The target was the protein with UniProt accession Q8LAR0, or possibly a single domain of it. Its site was a patch of loops and strand residues with a small helical segment at one edge, and the binder was a 92-residue miniprotein. All structures and outcomes here were computed, and no affinity was measured.

Target sequence: FNDGLLPNGDFELGPRHSDMKGTQVINITAIPNWELSGFVEYIPSGHKQGDMILVVPKGAFAVRLGNEASIKQKISVKKGSYYSITFSAARTCAQDERLNVSVAPHHAVMPIQTVYSSSGWDLYSWAFKAQSDYADIVIHNPGVEEDPACGPLIDGVAMRALFPPRPTNKNILKNGGFEEGPWVLPNISSGVLIPPNSIDDHSPLPGWMVESLKAVKYIDSDHFSVPQGRRAVELVAGKESAVAQVVRTIPGKTYVLSFSVGDASNACAGSMIVEAFAGKDTIKVPYESKGKGGFKRSSLRFVAVSSRTRVMFYSTFYAMRNDDFSSLCGPVIDDVKLLSARRP

Starting binder: SKVTIRIEITVPDPETAEKIAEELKEFIEWLAELLGLEVEIEVEVRGDTVIVTIKIKGDPEFVEYLVKLLEMWLEELAKKLGGRVEVEVERE

The predicted pose of the binder on its target:
Amino acid sequence: FNDGLLPNGDFELGPRHSDMKGTQVINITAIPNWELSGFVEYIPSGHKQGDMILVVPKGAFAVRLGNEASIKQKISVKKGSYYSITFSAARTCAQDERLNVSVAPHHAVMPIQTVYSSSGWDLYSWAFKAQSDYADIVIHNPGVEEDPACGPLIDGVAMRALFPPRPTNKNILKNGGFEEGPWVLPNISSGVLIPPNSIDDHSPLPGWMVESLKAVKYIDSDHFSVPQGRRAVELVAGKESAVAQVVRTIPGKTYVLSFSVGDASNACAGSMIVEAFAGKDTIKVPYESKGKGGFKRSSLRFVAVSSRTRVMFYSTFYAMRNDDFSSLCGPVIDDVKLLSARRP
Amino acid sequence: SKVTIRIEITVPDPETAEKIAEELKEFIEWLAELLGLEVEIEVEVRGDTVIVTIKIKGDPEFVEYLVKLLEMWLEELAKKLGGRVEVEVERE
């Protein structure tokens, strides 16, 4: 498997006219590389359905998953390896639209929400561990509505092999720069939602757990301001936004947790506070954001009391971006390091 | 409103050119049907090159929508095929 879009993952190779009734795809193999079930539509960007205009985030076409609809593709993978799936999705009619993403026996239900970008489209991500040399990737709308066409739009299905980083001799925190994470689609500037999780094996952000009730956002330096490197995390989960990692420490030893707090240059202005934790020790880091980028470093010195120390970053910042007044935004965390402090 | 589009697509081989020519005509007819537009489509295959001439008539808003959609789609299609596409639009 090569990282990036799945074969025909952007749906720019469409069905034959003979396999269509209007926009409805009536042949389960009509869209190249995909196996379909349920009510599936092939939608040209800008298509009108009643008063609604269906615009796709990239290219000319997307797929709409109506009642009980699914799309499936079998992908060659390496047994035992980890992969992330990224896809764009937007709701079209039902208030509580959702998608079930699965690679058996694992799955995740992802609510399709409208508060993360003003376009109505967000990039979602999920991760799995390959159980065999093949993965059957299924994206399914479990909903049933009176209008059988009602359901989310999907575009830009991509996959990336994940290589969980290891601590170094100096930095015992894994993936502190967030450089390992889900595939970021080119020319899409919305960032990638990292869903809530409680275990690392299903996290598209290796080493980190999203402990808030809602997703956080994985951002890239091509489209956002990041403190260091090419990637960062924006804590956007509304009233509570948190990421955490448990690291191995030596009881009695002194450590320094250092990190950057900033803004993504996405018009997220306001008085932000990021709280960093190392076990019971904590520091509150204020950051006055003008929404135009920038960051500051902060650190927390502590003495480990356990062989395992939970490191967490937490924000309650709740605001909309000043440029659209409809997208949630928050502080950026990056360049996280946990180093042992030198004692004589 | 009346628009003529000329599309030249170069692909790796003549067999691919003939297959694409038929599929492209059917696809454009589908889009025109969705939009309630009248189209006349002429397709010519010259070796590895497909030349499609489309005369579009109908509601000016939907005509311009189809033109923009085709330009965007054909650019992506050419990249996937490892080929080239040139699109010329003449408005009357």

In the starting model, the binder's first helix laid Phe27, Trp30, Leu31 and Leu34 across a surface that included target Tyr42, Pro44 and Phe61. Its second helix set Tyr65 against target Ser45 and Gly46, gathered Leu69, Met72 and Trp73 around target Ala60, and paired Lys80 with target Asp10.

## Trial 1: Leu31Met

The Leu31Met variant was predicted to gain a great deal of affinity, and it became the incumbent. In the first helix, leucine had touched both target Pro44 and Phe61, whereas methionine kept only Pro44. Binder Phe27 left target Tyr42, but Glu26 now lay against target Arg16 and hydrogen-bonded to the backbone of target His17, against which binder Glu33 also settled. The flexible, unbranched methionine may have let the helix seat better along that polar edge.

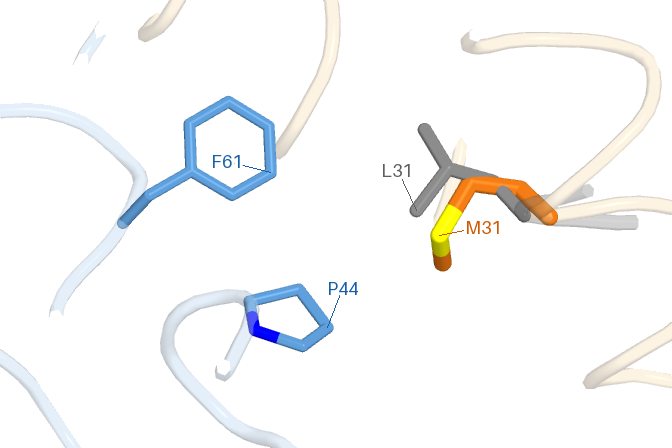
Leu31Met is shown beside target Pro44 and Phe61, with the old side chain gray, the new one orange and the target's residues blue. Only one of the repeated predictions is pictured each time, with dashes for its possible hydrogen bonds; the text goes by what most predictions agree on, which may be fewer bonds.

## Trial 2: Met31Leu, Phe62Glu and Lys79Glu

With Met31Leu, Phe62Glu and Lys79Glu, the modelled association deteriorated sharply. Leu31 rested on target Phe61 instead of Pro44, binder Glu26 lost target Arg16 and His17, and binder Trp30 lost target Thr23. A new salt bridge from binder Glu23 to target Arg16 apparently could not compensate. In the second helix, Lys79 had grazed target Asn187, and neither new glutamate found a lasting partner. The individual costs could not be separated.

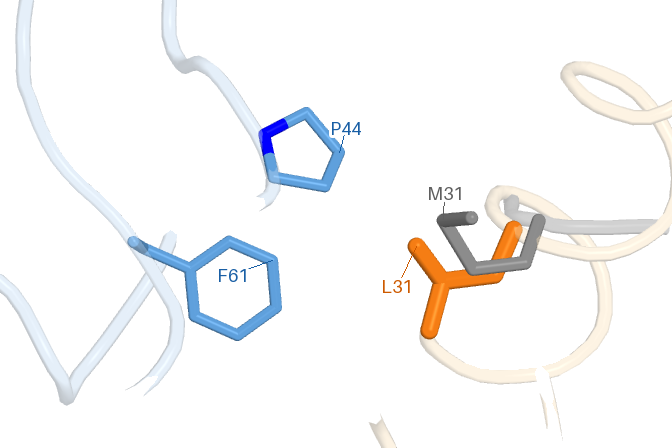
Met31Leu is shown with target Pro44 and Phe61.

## Trial 3: Ile20Trp, Met31Leu and Phe62Glu

The combination of Ile20Trp, Met31Leu and Phe62Glu came out behind the incumbent in the prediction. The large tryptophan reached from the first helix to target Leu13, which isoleucine had not done, and Leu31 touched target Pro44 and Phe61. Glu62 stayed out of contact. However, binder Glu26 lost its hydrogen bond to target His17, and binder Trp30 left target Thr23, so the added hydrophobic contact seemed too little to offset the losses.

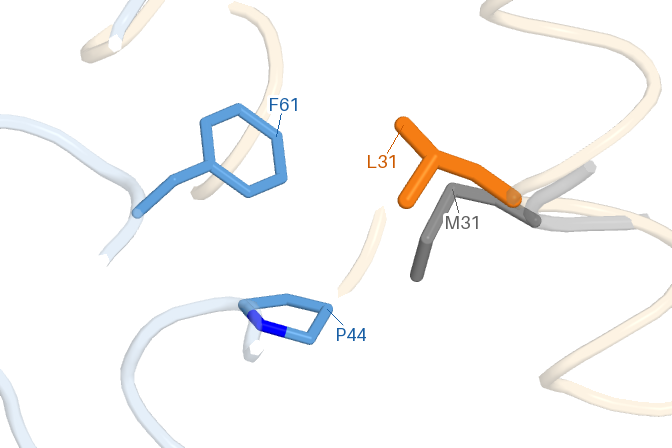
The binder's Met31Leu mutation appears beside target Pro44 and Phe61.

## Trial 4: Ile20Tyr, Met31Leu and Phe62Glu

For Ile20Tyr, Met31Leu and Phe62Glu, the computed verdict was a loss. Neither Tyr20 nor Glu62 engaged the target. Leu31 added target Phe61 to Pro44 and binder Phe27 regained target Tyr42, while binder Glu26 came away from target Arg16 and His17. This essentially reversed the changes of the first trial, which suggested that the return to leucine mattered here.

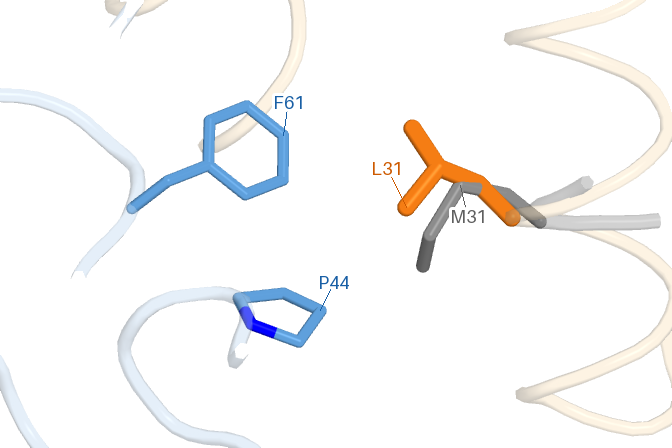
Target Pro44 and Phe61 are drawn around Met31Leu.

## Trial 5: Met31Leu, Leu34Tyr and Phe62Glu

The variant carrying Met31Leu, Leu34Tyr and Phe62Glu was predicted to lose affinity by a wide margin. Leu34, on the first helix, had fitted against target Gly22, Thr23 and His47. Tyrosine exchanged Gly22 for Pro44 and hydrogen-bonded to target Gln49, while Glu62 bonded to target His47. Meanwhile Leu31 moved from target Pro44 to Phe61, binder Trp30 lost target Pro44, and binder Glu26 lost target Arg16. The bulky ring may have displaced Trp30, although tyrosine was never tried alone.

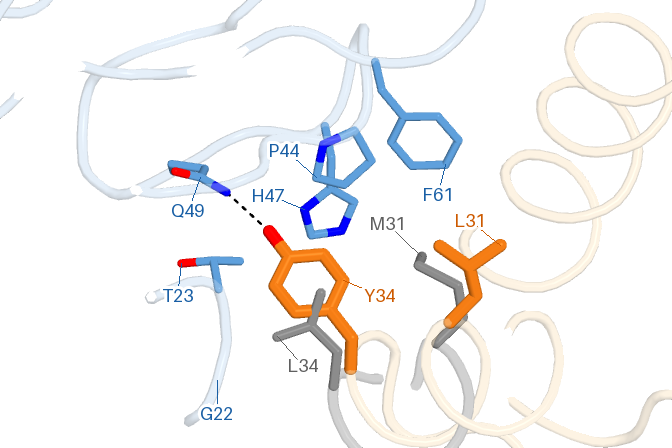
Leu34Tyr and Met31Leu are shown among target Gly22, Thr23, Pro44, His47, Gln49 and Phe61.

## Trial 6: Met31Leu, Phe62Glu and Lys68Glu

With Met31Leu, Phe62Glu and Lys68Glu, binding appeared to weaken in the model. Positions 62 and 68 of the second helix had no persistent partner on the target before or after. Leu31 again traded target Pro44 for Phe61, binder Glu26 released target Arg16 and His17, and binder Trp30 released target Thr23. The visible losses thus lay along the first helix, though the added negative charge could also have contributed.

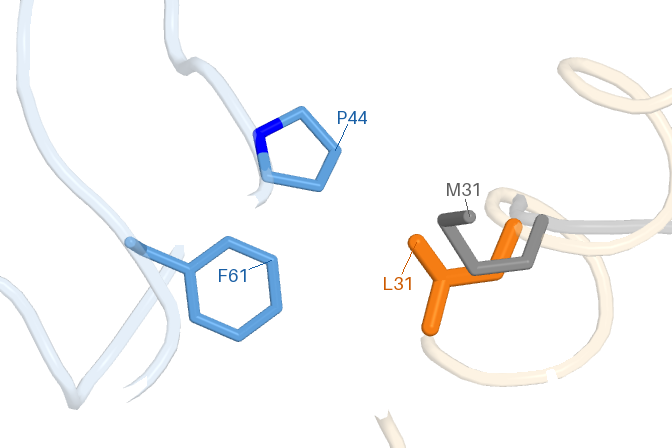
Met31Leu is seen next to target Pro44 and Phe61.

## Trial 7: Glu23Gln and Val63Ile

Together, Glu23Gln and Val63Ile were predicted to edge ahead of the incumbent, and both were carried forward. In the first helix, Glu23 had only brushed target Gly14, and the neutral glutamine brushed Leu13 as well. Binder Glu29 also came to rest on target His17. Position 63, in the second helix, remained away from the interface. An amide may be easier than a charge to accommodate beside leucine, but either mutation could have supplied the small gain.

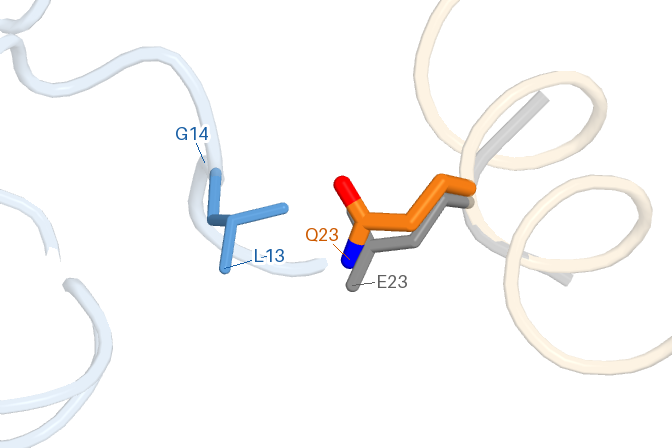
Glu23Gln is shown with target Leu13 and Gly14.

## Trial 8: Met72Leu

For Met72Leu, the computed verdict was neutral, and methionine stayed. Both side chains reached from the second helix to cover target Gly59 and Ala60, a small nonpolar surface that seemed to accept either shape. Binder Leu34 gained contact with target His47, while binder Glu76 approached the similarly charged target Asp10, with little net effect.

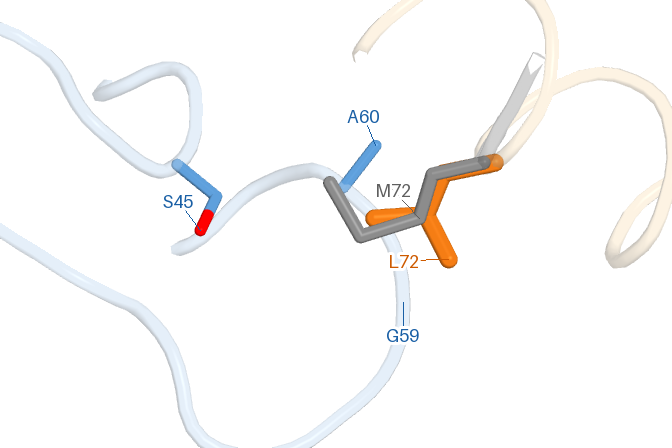
Met72Leu is shown beside target Ser45, Gly59 and Ala60.

## Trial 9: Met31Leu, Phe62Glu and Ile63Val

The Met31Leu, Phe62Glu and Ile63Val variant was expected to lose affinity. Leu31 shifted from target Pro44 to Phe61, binder Leu34 picked up target His47, and positions 62 and 63 made no lasting contact. This time binder Glu26 kept its partners, so their loss could not account for every setback involving leucine. Leaving Pro44 may have mattered, as might the effect on the binder's own fold of replacing a phenylalanine with a charge.

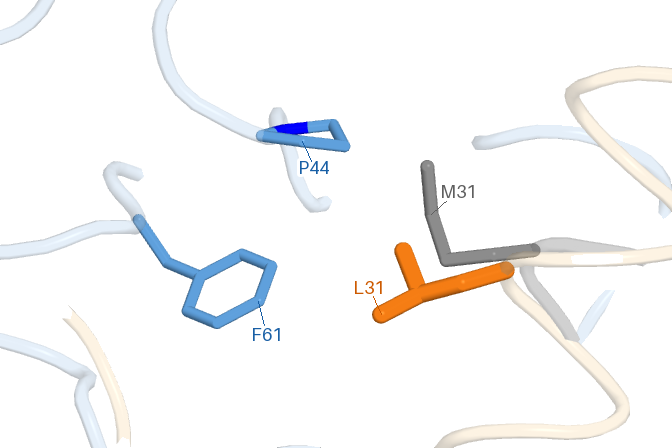
Met31Leu is drawn with Pro44 and Phe61 of the target.

## Trial 10: Ile9Phe

With Ile9Phe, the predicted association improved slightly, giving a new incumbent. Position 9 lay in the binder's first strand, and neither residue there engaged the target. The one change at the interface was firmer contact between binder Gln23 and target Leu13. The larger ring may have adjusted the packing behind the first helix, but the contacts did not establish this.

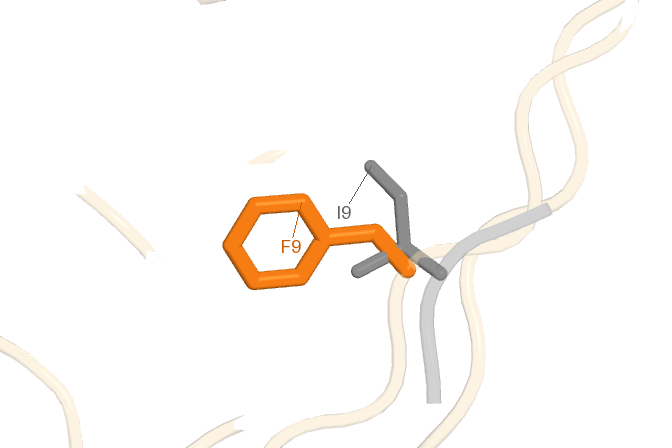
Ile9Phe is shown with no target residue near enough to be drawn.

## Trial 11: Phe27Met and Leu77Met

The pairing of Phe27Met and Leu77Met fell slightly behind the incumbent in the calculation. Phe27 had rested on target Phe61, and methionine added Gly14 and Tyr42. In the second helix, Met77 lay against target Glu12 and Leu13, where leucine had only skimmed Leu13. Yet binder Met31 moved from target Pro44 to Phe61, Gln23 loosened from target Leu13, and Glu29 left target His17. The wider reach of the methionines may have come at their neighbours' expense.

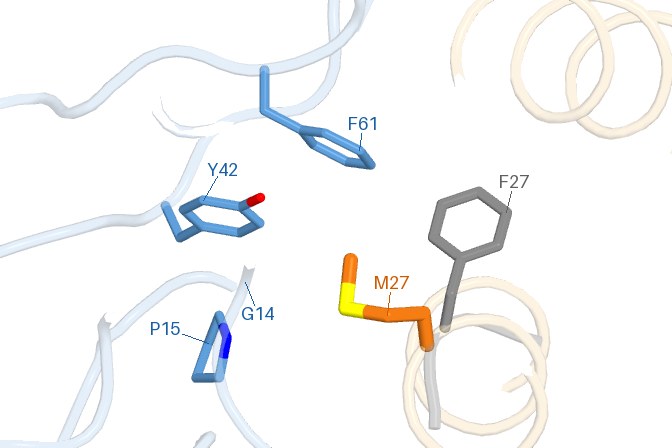
Phe27Met is shown among target Gly14, Pro15, Tyr42 and Phe61.

## Trial 12: Glu26Asp, Phe27Leu and Lys79Ala

For Glu26Asp, Phe27Leu and Lys79Ala, the prediction was a draw, and none was kept. The shorter Asp26 preserved the contact with target Arg16 and the bond to the backbone of target His17, and also leaned on that histidine. Leu27 still met target Phe61, and position 79 was out of contact either way. Binder Leu69 gained target Pro44 and Phe61, perhaps balancing the withdrawal of Gln23 from target Leu13 and Gly14 and of Glu29 from target His17.

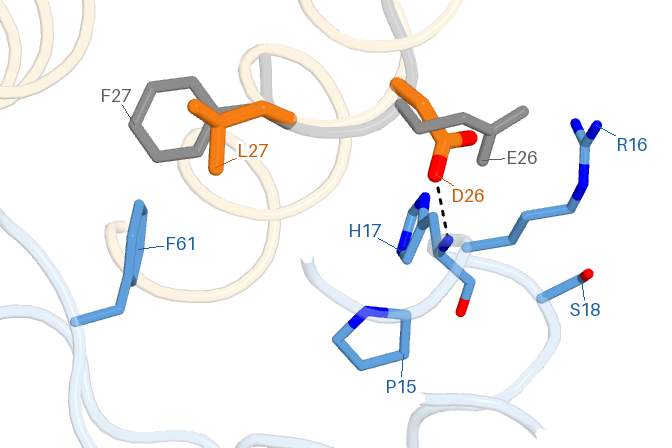
Glu26Asp and Phe27Leu are shown with target Pro15, Arg16, His17, Ser18 and Phe61.

## Trial 13: Glu33Thr

The Glu33Thr variant was predicted to keep about the affinity of the incumbent, which stayed in place. From the first helix, threonine still hydrogen-bonded to target His17 but no longer lay against it, and binder Glu76 gained contact with target Lys58. A polar group seemed sufficient here, even without a charge.

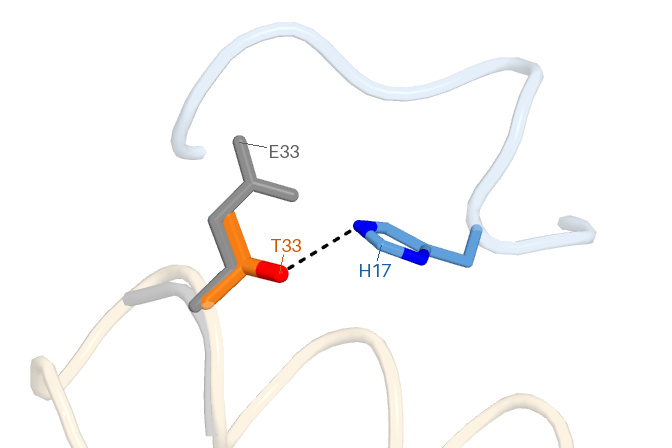
Glu33Thr is shown beside target His17.

## Trial 14: Met31Leu and Met72Leu

With Met31Leu and Met72Leu, the computed association worsened. Both leucines kept their predecessors' partners, target Pro44 for position 31 and target Gly59 and Ala60 for position 72. Binder Phe27 spread onto target Gly14, Pro15 and Tyr42, but Gln23 lost target Leu13 and its hydrogen bond to the Gly14 backbone, and Glu26 came off target Arg16. Since Met72Leu alone had been neutral earlier, Met31Leu was the likelier cause.

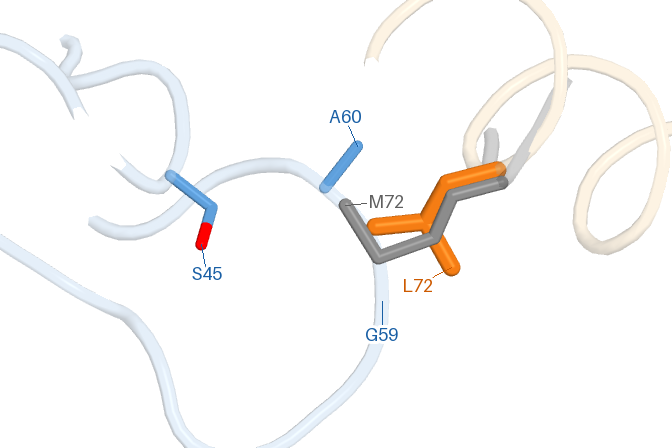
Target Ser45, Gly59 and Ala60 are drawn around Met72Leu.

## Trial 15: Met31Leu and Leu77Met

Combined, Met31Leu and Leu77Met were predicted to come out slightly ahead of the incumbent, and both were kept. Leu31 held target Pro44, and Met77 lightly touched target Glu12 as well as Leu13. Binder Phe27 gained target Gly14 and Tyr42, and this time Gln23 also closed onto Gly14 and Glu26 gave up nothing. Met77 may have helped the binder accommodate leucine without disturbing that edge, although its own faint contacts explained little.

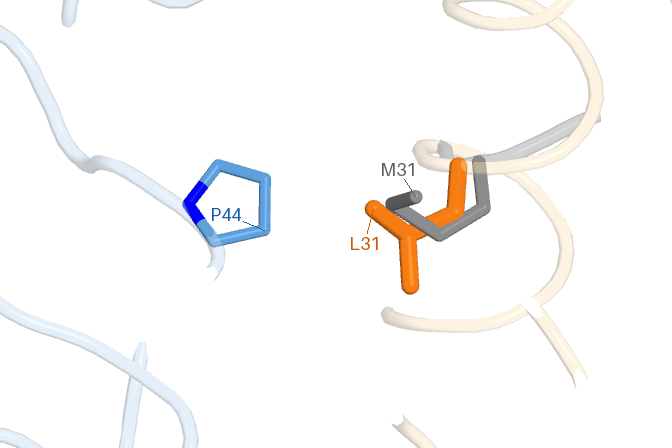
Met31Leu is shown against target Pro44.

## The resulting design

The best design came from trial 15, and its predicted binding was far better than that of the start. It carried Ile9Phe, Glu23Gln, Val63Ile and Leu77Met, so the mutation behind the largest gain, Leu31Met, had been reversed. Its interface was modelled with confidence.

Final binder: SKVTIRIEFTVPDPETAEKIAEQLKEFIEWLAELLGLEVEIEVEVRGDTVIVTIKIKGDPEFIEYLVKLLEMWLEEMAKKLGGRVEVEVERE

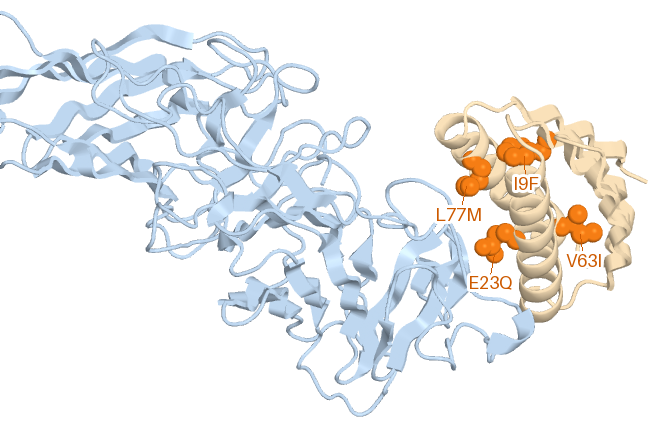
The final complex is shown with the target pale blue, the binder pale orange and the side chains that differ from the start as orange spheres.

## What this target wants from a binder

The predictions favored a hydrophobic first-helix face over target Tyr42, Pro44 and Phe61, centred on binder Trp30 and flanked by Phe27, residue 31 and Leu34. Leucine was tolerated at 27 in one combination. At 31, methionine generally did better, but leucine served alongside Met77. Every variant in which that residue left target Pro44 fared worse, though keeping the contact was no guarantee.

Along the polar edge, the favored design placed acidic binder residues 22 and 26 by target Arg16, a hydrogen-bonding residue 33 by target His17, and a neutral amide at 23 by target Leu13 and Gly14. On the second helix, Tyr65 bonded to the target backbone around Ser45, Leu69 and Trp73 covered target Ala60 and Phe61, methionine or leucine suited 72, and Lys80 paired with target Asp10. Binder positions 22, 30, 65, 69, 73 and 80 were never varied, so their importance was inferred from contacts alone.

The predictions disfavored every combination containing Phe62Glu, including those with an aromatic residue at binder position 20 or 34 or another glutamate on the second helix, although all of these also carried Met31Leu. More broadly, they gave little reward to new contacts made at the cost of the binder's hold on target Pro44 or on the stretch from target Leu13 to His17.